The target is a leucine-rich repeat protein from Bacteroides, and the sequence used here may be a single domain of it. The binding site lies toward its N-terminal end, where short strands and the loops around them offer both backbone hydrogen-bonding groups and hydrophobic side chains.

The target sequence is: MTGCKYWGCNSLTDINFSDNITFIDDNAFWECTSLTSMLLPKSIAGIGDNAFTGCTNLTKIYINREEPPFIEKRTFYRTNGELVIYVPKGCKERYKNSETWRTLNIIEME

The starting design is a 63-residue minibinder: QRYRGDPLYVKPDGSVTVYLYDEDGQPMPIPIRVEDVEDYDIEAEVEVDEDGNVTLNIYVTPR

Modelled complex:
């Protein structure tokens, strides 16, 4: 495995998204085991199936959208057991009313 | 250390796959969608620190 010295999924620790990205598609960051946190772009409307599956050290996701983006059943499958989804102030109940987001630990940003 | 990558596949519906390559040519495909893709240049870069930690930056900038 000497051919992927710097950026196999297991070396990626940070991702910075510009605005205008509306969807992170299926499997995009599958098994990125060194990813610990994620700030989703403000424009995010959806996140595909298995996009963060196996991100076992991912503990924090920040979402600056009042309306929950679309996710699939396995979008956060096998992430860290202490994963927290930070949502805008006043939006916690909107996320908890979503069938898919309600299973995650939702906390309002201060 | 910064490394640049370019999208290899951009469709009119906004579907984009960004491929980043290391010195051995191994790709990391990153499928995303970009609103109004024809109005923007899409670039990606990788920063690698002394410990080997990788930061991926994806830029969507007006053309």
């Amino acid at each position: 495995m000497t051919g992927c010295k710097y950026w196999g999924c297991n070396s990626l620790t940070d991702i910075n998204f510009s605005d205008n990205i509306t969807f992170i598609d299926d499997n995009a960051f599958w098994e990125c085991t060194s990813l610990t946190s994620m700030l989703l772009p403000k424009s995010i409307a959806g996140i595909g199936d298995n996009a963060f599956t196996g991100c076992t050290n991912l503990t924090k996701i920040y979402i600056n959208r009042e309306e929950p983006p679309f996710i699939e059943k396995r979008t956060f499958y096998r992430t860290n057991g202490e994963l927290v989804i930070y949502v805008p102030k006043g939006c916690k109940e909107r996320y908890k009313n979503s069938e898919t987001w309600r299973t995650l630990n939702i906390i309002e940003m201060e | 250390q910064r490394y640049r990558g370019d999208p290899l596949y951009v469709k009119p519906d906004g579907s984009v796959t960004v491929y980043l390559y290391d010195e051995d040519g191994q790709p990391m495909p990153i499928p995303i969608r970009v609103e109004d893709v024809e109005d923007y240049d899409i670039e990606a870069e990788v920063e690698v620190d002394e410990d080997g930690n990788v930061t991926l930056n994806i830029y969507v900038t007006p053309r």

Nothing here is measured in a laboratory: all structures and all effects on binding are computed predictions.

At the start, the binder's fifth strand runs along target residues Ser11 to Ser18, while its third strand pairs with target Thr22, Phe23 and Asp25. Several other binder residues gather around target Trp7. Each step makes one swap in the incumbent, the best design so far.

What happens when the binder's fourth strand takes the swap Val46 to Ile? Predicted affinity stays about level, and the starting design remains the incumbent. Valine rests against target Trp7, whereas isoleucine, one carbon larger, only grazes target Tyr6. The added bulk seems to find no useful surface.

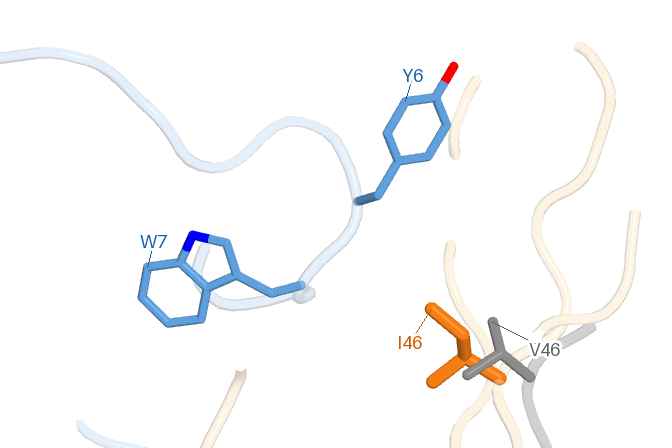
Binder Val46 to Ile is shown near target Tyr6 and Trp7, with the old side chain gray, the new one orange and target residues blue. Dashes in these pictures mark polar contacts in a single prediction; the text goes by what most predictions agree on, which may be fewer bonds.

How does the binder respond to Glu35 to Leu, in the loop after its third strand? There is little change in predicted affinity, so the swap is dropped. Glutamate pairs its backbone with target Asn20, while leucine lies against target Thr22 and makes a backbone hydrogen bond there. Other contacts shift too, with binder Leu20 reaching target Leu12 and binder Val34 reaching target Ile21, to no evident net benefit.

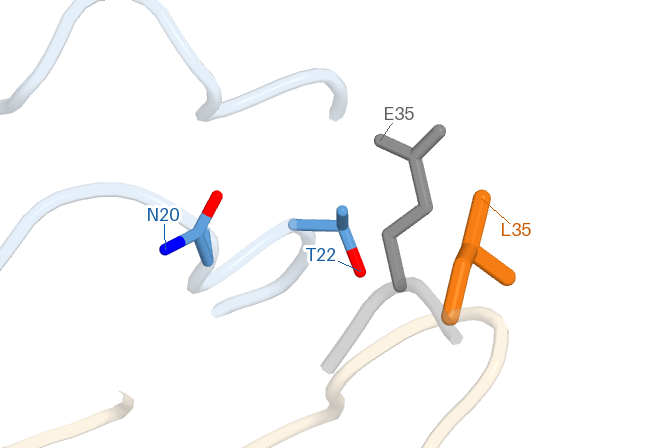
Binder Glu35 to Leu is shown with target Asn20 and Thr22.

What does Ile58 to Tyr do in the binder's fifth strand? Predicted affinity falls sharply, and Ile58 stays. Isoleucine nestles against target Phe17 and Ile21 while its backbone pairs with target Asn16 and Ser18. The variant cannot be placed reliably on the target. A plausible reading is that a large ring with a polar tip does not fit this hydrophobic spot.

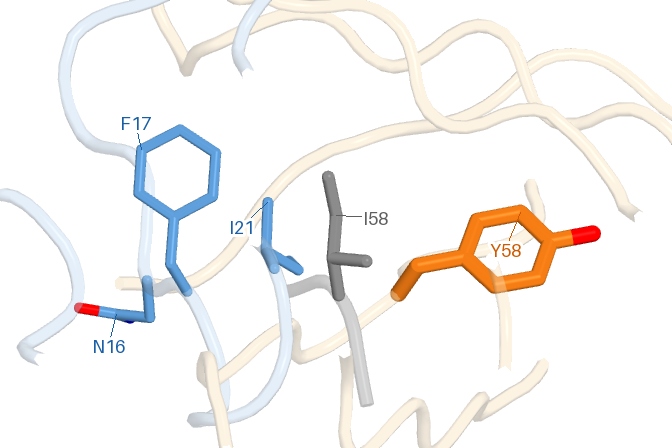
Binder Ile58 to Tyr is overlaid on the earlier design's pose, beside target Asn16, Phe17 and Ile21.

What follows from Asp24 to Gln, in a binder loop? The incumbent stands, with predicted affinity essentially unchanged. Aspartate only brushes target Cys4, and glutamine makes no lasting contact, so the negative charge here appears to matter little.

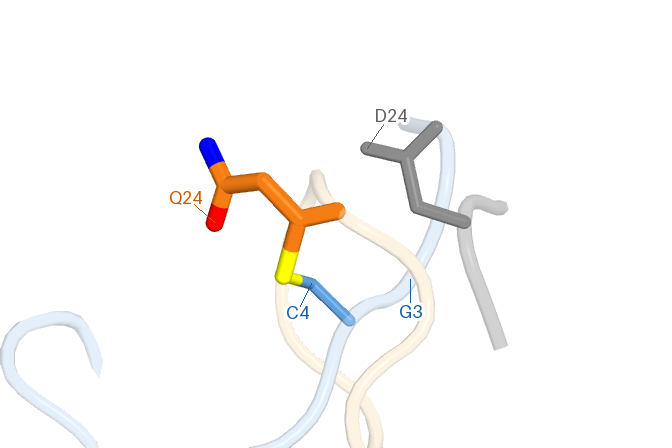
Binder Asp24 to Gln is shown near target Gly3 and Cys4, with the old binder overlaid on the new pose.

How does Pro29 to Ile fare in the binder's third strand? Predicted affinity holds steady, and proline is retained. Either residue merely skims target Ala28. Binder Glu35 and Val60 gain backbone hydrogen bonds to target Thr22 and Asn20, respectively, but binder Val46 leaves target Trp7 and Val60 stops leaning on target Ser18. These gains and losses may cancel.

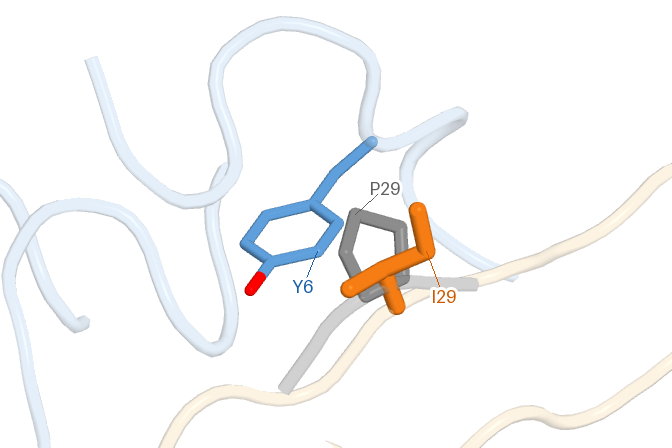
Binder Pro29 to Ile is shown with target Tyr6.

What comes of Val48 to Tyr, in the binder's fourth strand? The swap leaves predicted affinity about where it is and is set aside. Valine has no consistent target partner, and tyrosine just reaches target Trp7. Binder Val46 and Val54 meanwhile lose their packing against that tryptophan, so the new ring seems to rearrange the neighborhood without improving it.

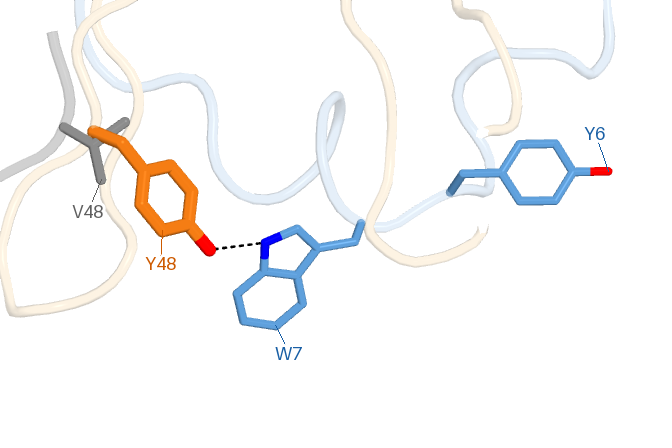
Binder Val48 to Tyr is shown with target Tyr6 and Trp7.

What if the same strand takes Val46 to Met? Predicted affinity hardly moves, and valine stays. The longer, flexible methionine makes only glancing contact with target Trp7, against which valine sits more fully. Together with the isoleucine result, this suggests that close packing from position 46 is dispensable.

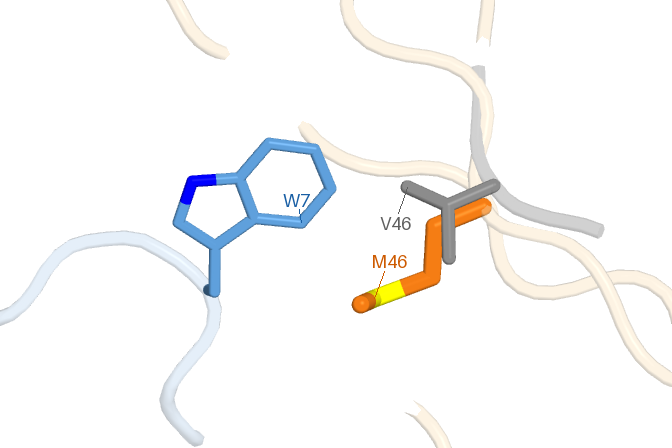
Binder Val46 to Met is shown with target Trp7.

What is the effect of Tyr21 to Phe, in the binder's second strand? This step is neutral for predicted affinity and is not carried forward. Removing the hydroxyl exchanges a faint contact with target Trp7 for a faint one with target Gly8, while binder Leu20 settles against target Leu12. The hydroxyl apparently contributes little.

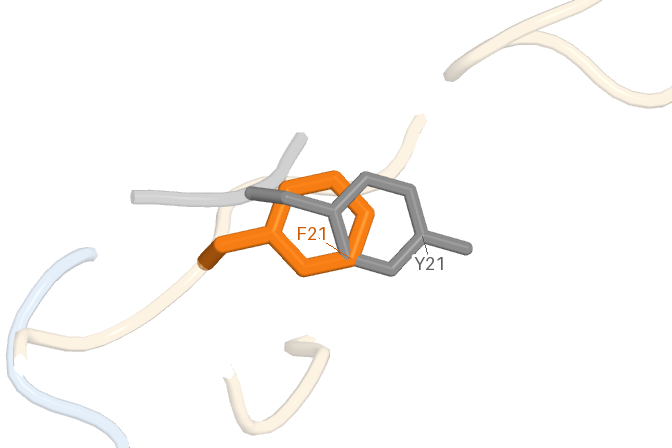
Binder Tyr21 to Phe is shown with the old binder overlaid on the new pose and no target residue near enough to draw.

How does the binder's third strand take Arg33 to Pro? A large fall in predicted affinity follows, and the swap is rejected. Arginine pairs its backbone with target Thr22 and Phe23, lies against Phe23 and Asp25, and forms a salt bridge with that aspartate. No dependable bound arrangement emerges for the variant. Proline lacks an amide hydrogen and restricts the backbone, so it probably disrupts the strand pairing.

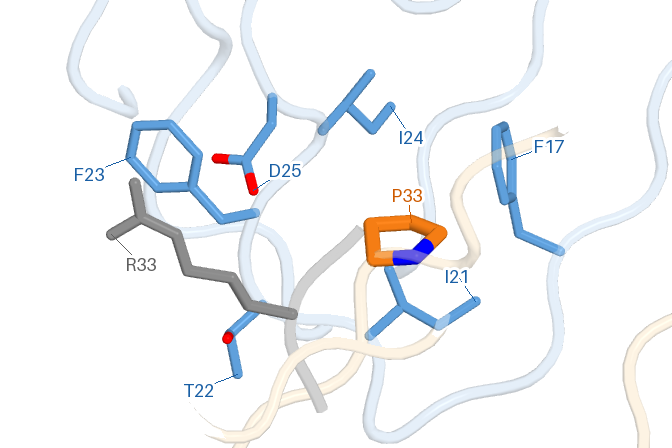
Binder Arg33 to Pro is overlaid on the earlier design's pose, among target Phe17 and Ile21 through Asp25.

What happens with Asp6 to His, in the binder's first strand? Predicted affinity rises, and this variant becomes the incumbent. Aspartate has no stable target contact, but histidine rests against target Trp7, whose indole plausibly suits another ring better than a carboxylate. Binder Tyr21 also gains backbone pairing with target Trp7 and Gly8, and binder Leu20 meets target Leu12, so part of the benefit may be indirect.

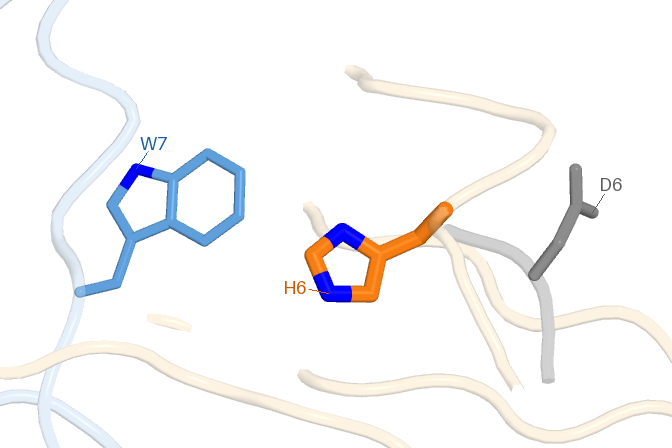
Binder Asp6 to His is shown beside target Trp7, with the old binder overlaid on the new pose.

With His6 in place, what does Leu56 to Ile do in the binder's fifth strand? Predicted affinity falls steeply, so leucine is kept. Backbone pairing with target Asp14 and Asn16 survives, and isoleucine even adds packing against target Leu12 and Ile15. The contacts do not explain the loss, though branching closer to the backbone might fit poorly here.

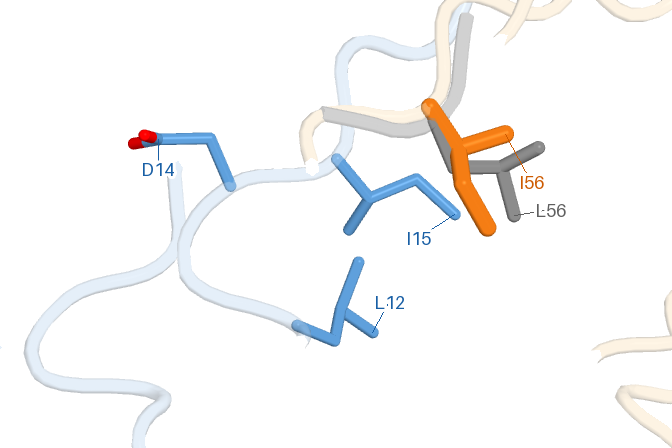
Binder Leu56 to Ile is shown with target Leu12, Asp14 and Ile15.

How does Arg2 to Lys fare in the binder's N-terminal loop? Predicted affinity is much the same, and arginine remains. The swap preserves the positive charge, and neither side chain engages the target steadily. Binder Val60 loses its contact with target Ile21 at no apparent cost.

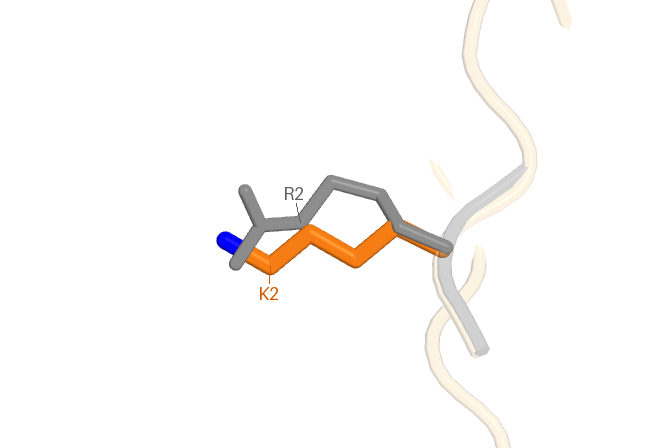
Binder Arg2 to Lys is shown with no target residue close enough to draw.

What follows from Gly5 to Ser, in the binder's first strand? No clear shift in predicted affinity results, so glycine stays. Neither residue holds on to the target. Elsewhere, binder Val34 and Glu35 gain packing around target Asn20, while binder Ile58 and Val60 lose backbone hydrogen bonds to target Ser18, perhaps an even trade.

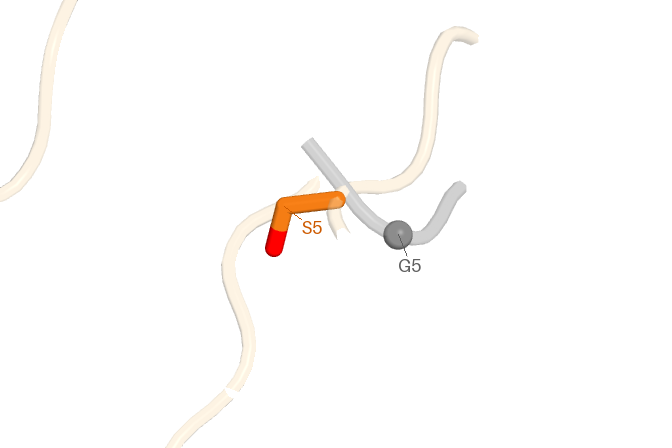
Binder Gly5 to Ser is shown with no target residue in drawing range.

What comes of Val54 to Gln, in the binder's fifth strand? Predicted affinity falls, and the incumbent is unchanged. Glutamine keeps valine's backbone pairing with target Ser11, Thr13 and Asp14, and its packing against Ser11 and Leu12. However, binder Leu20 leaves target Trp7, and binder Tyr21 loses its pairing with target Trp7 and Gly8. The longer side chain may unsettle that neighboring patch.

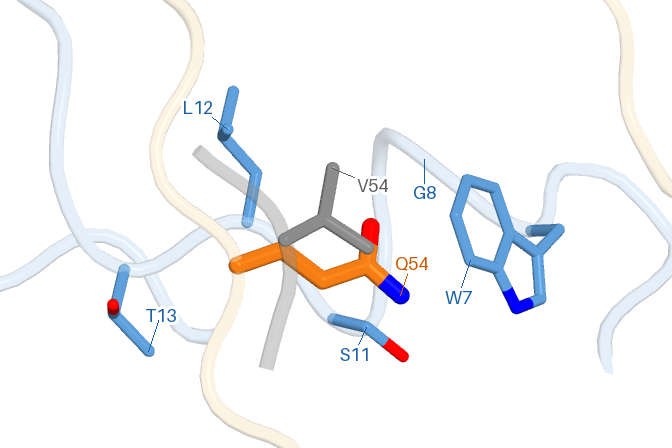
Binder Val54 to Gln is shown with target Trp7, Gly8, Ser11, Leu12 and Thr13.

What is the effect of Pro7 to Ala, in the binder's first strand? The result is a rise in predicted affinity, and Ala7 joins His6 in the incumbent. Neither proline nor alanine has a steady target partner. Binder Asp22 gains contact with target Trp7, while binder Tyr21 loses its pairing with target Trp7 and Gly8, and binder Met28 leaves target Cys9. These changes do not readily explain the gain, although removing proline may relax the binder's own strand.

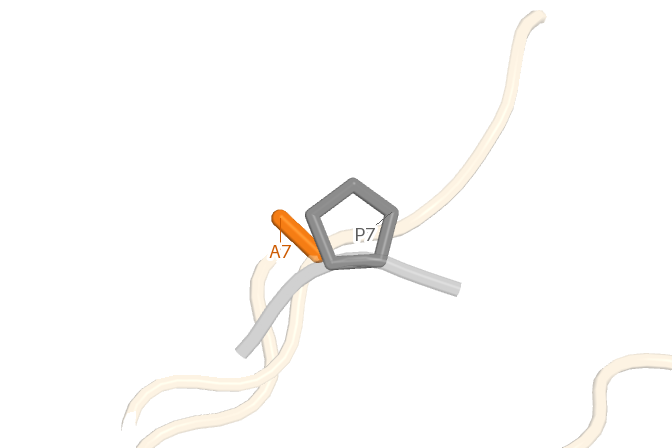
Binder Pro7 to Ala is shown with no target residue near enough to draw.

How does Leu56 to Ile fare now that the binder carries Ala7? Predicted affinity falls again, and leucine stays. As before, isoleucine keeps the pairing with target Asp14 and Asn16 and touches target Leu12 and Ile15. Some packing is gained elsewhere, but binder Tyr40 loses its hydrogen bond to target Asn20 and binder Ile58 comes away from target Ile21. The altered branching may shift how the strand sits.

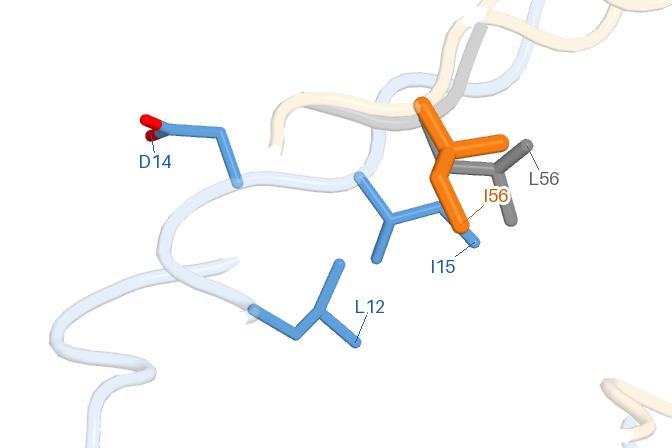
Binder Leu56 to Ile is shown beside target Leu12, Asp14 and Ile15.

What does Arg33 to Ile do in the binder's third strand? Predicted affinity rises, and the incumbent now includes Ile33. The salt bridge to target Asp25 disappears, but isoleucine keeps the backbone pairing with target Thr22 and Phe23 and lies against Phe23 and Asp25. Among other shifts, binder Glu35 takes over a backbone hydrogen bond to target Thr22. Read alongside the proline result, this suggests that a strand-favoring residue that packs well matters more here than charge.

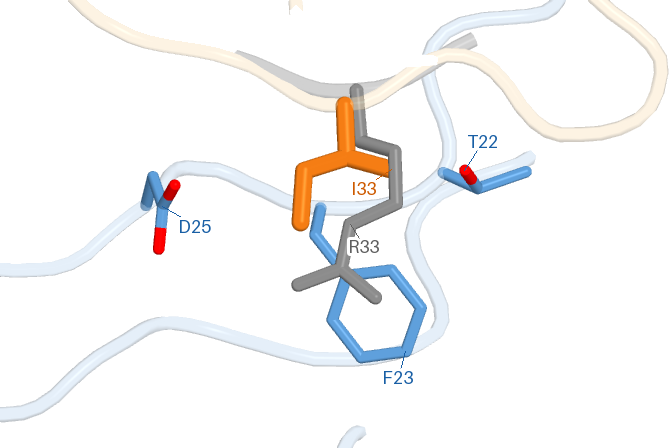
Binder Arg33 to Ile is shown with target Thr22, Phe23 and Asp25.

What if the binder's fifth strand takes Ile58 to Thr? Predicted affinity falls a long way, and the swap is discarded. Isoleucine covers target Phe17 and Ile21 and pairs with target Asn16 and Ser18, whereas the variant's placement is too uncertain to assign contacts. Threonine is similarly branched but smaller and polar. With tyrosine also disfavored, the position seems to need both moderate size and hydrophobic character.

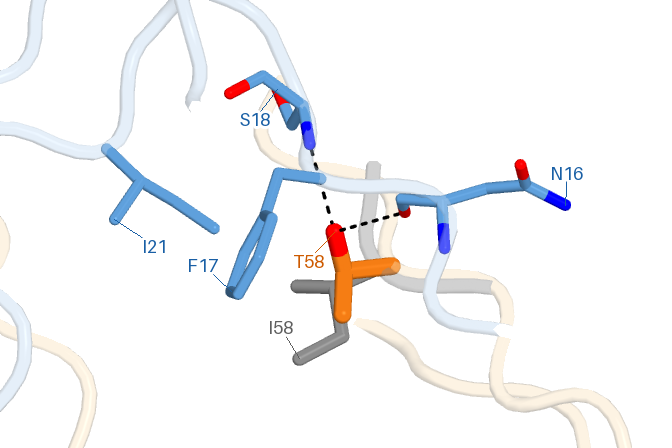
Binder Ile58 to Thr is shown with target Asn16, Phe17, Ser18 and Ile21.

How does the same strand respond to Val54 to Met? There is a large fall in predicted affinity, so valine remains. Methionine preserves the contacts along target Ser11 to Asp14 and adds one with target Trp7. Farther off, binder Ile33 loses contact with target Asp25, and binder Glu35 loses its hydrogen bond to target Thr22. Since polar glutamine and nonpolar methionine both fare poorly, length or loss of branching is a likelier cause than polarity.

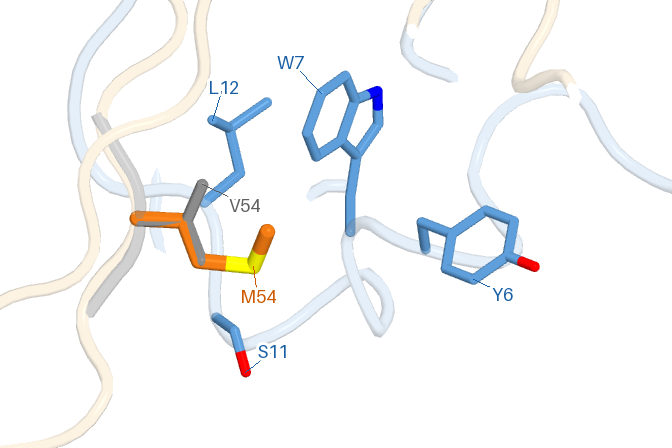
Binder Val54 to Met is shown with target Tyr6, Trp7, Ser11 and Leu12.

The best design overall combines Asp6 to His, Pro7 to Ala and Arg33 to Ile. Its predicted affinity is far above that of the start, and its interface is modelled with confidence.

Its sequence is: QRYRGHALYVKPDGSVTVYLYDEDGQPMPIPIIVEDVEDYDIEAEVEVDEDGNVTLNIYVTPR

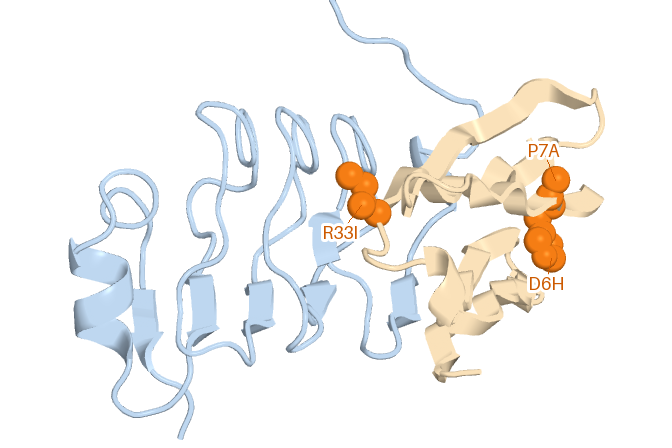
The whole final complex is shown with the target pale blue, the binder pale orange and the side chains that differ from the start as orange spheres.

For this target, the predictions favor a binder that pairs its backbone along two stretches and supports that pairing with closely fitted aliphatic side chains. On the binder's fifth strand, that means compact Val54 against target Ser11 and Leu12, Leu56 against target Ile15, and Ile58 against target Phe17 and Ile21. On the third strand, binder Pro31 pairs with target Asp25, while Ile33 pairs with target Thr22 and Phe23 and is preferred to a salt-bridging arginine. In the binder's first strand, the predictions favor histidine at position 6, which meets target Trp7 when introduced though not steadily in the final complex, and alanine at position 7.

They argue against proline at binder position 33, long side chains at 54, isoleucine at 56, and a bulky aromatic or small polar residue at 58. The swaps tried at binder positions 2, 5, 21, 24, 29, 35, 46 and 48 make little predicted difference. Along the paired strands, side-chain shape appears to count for more than simply adding contacts.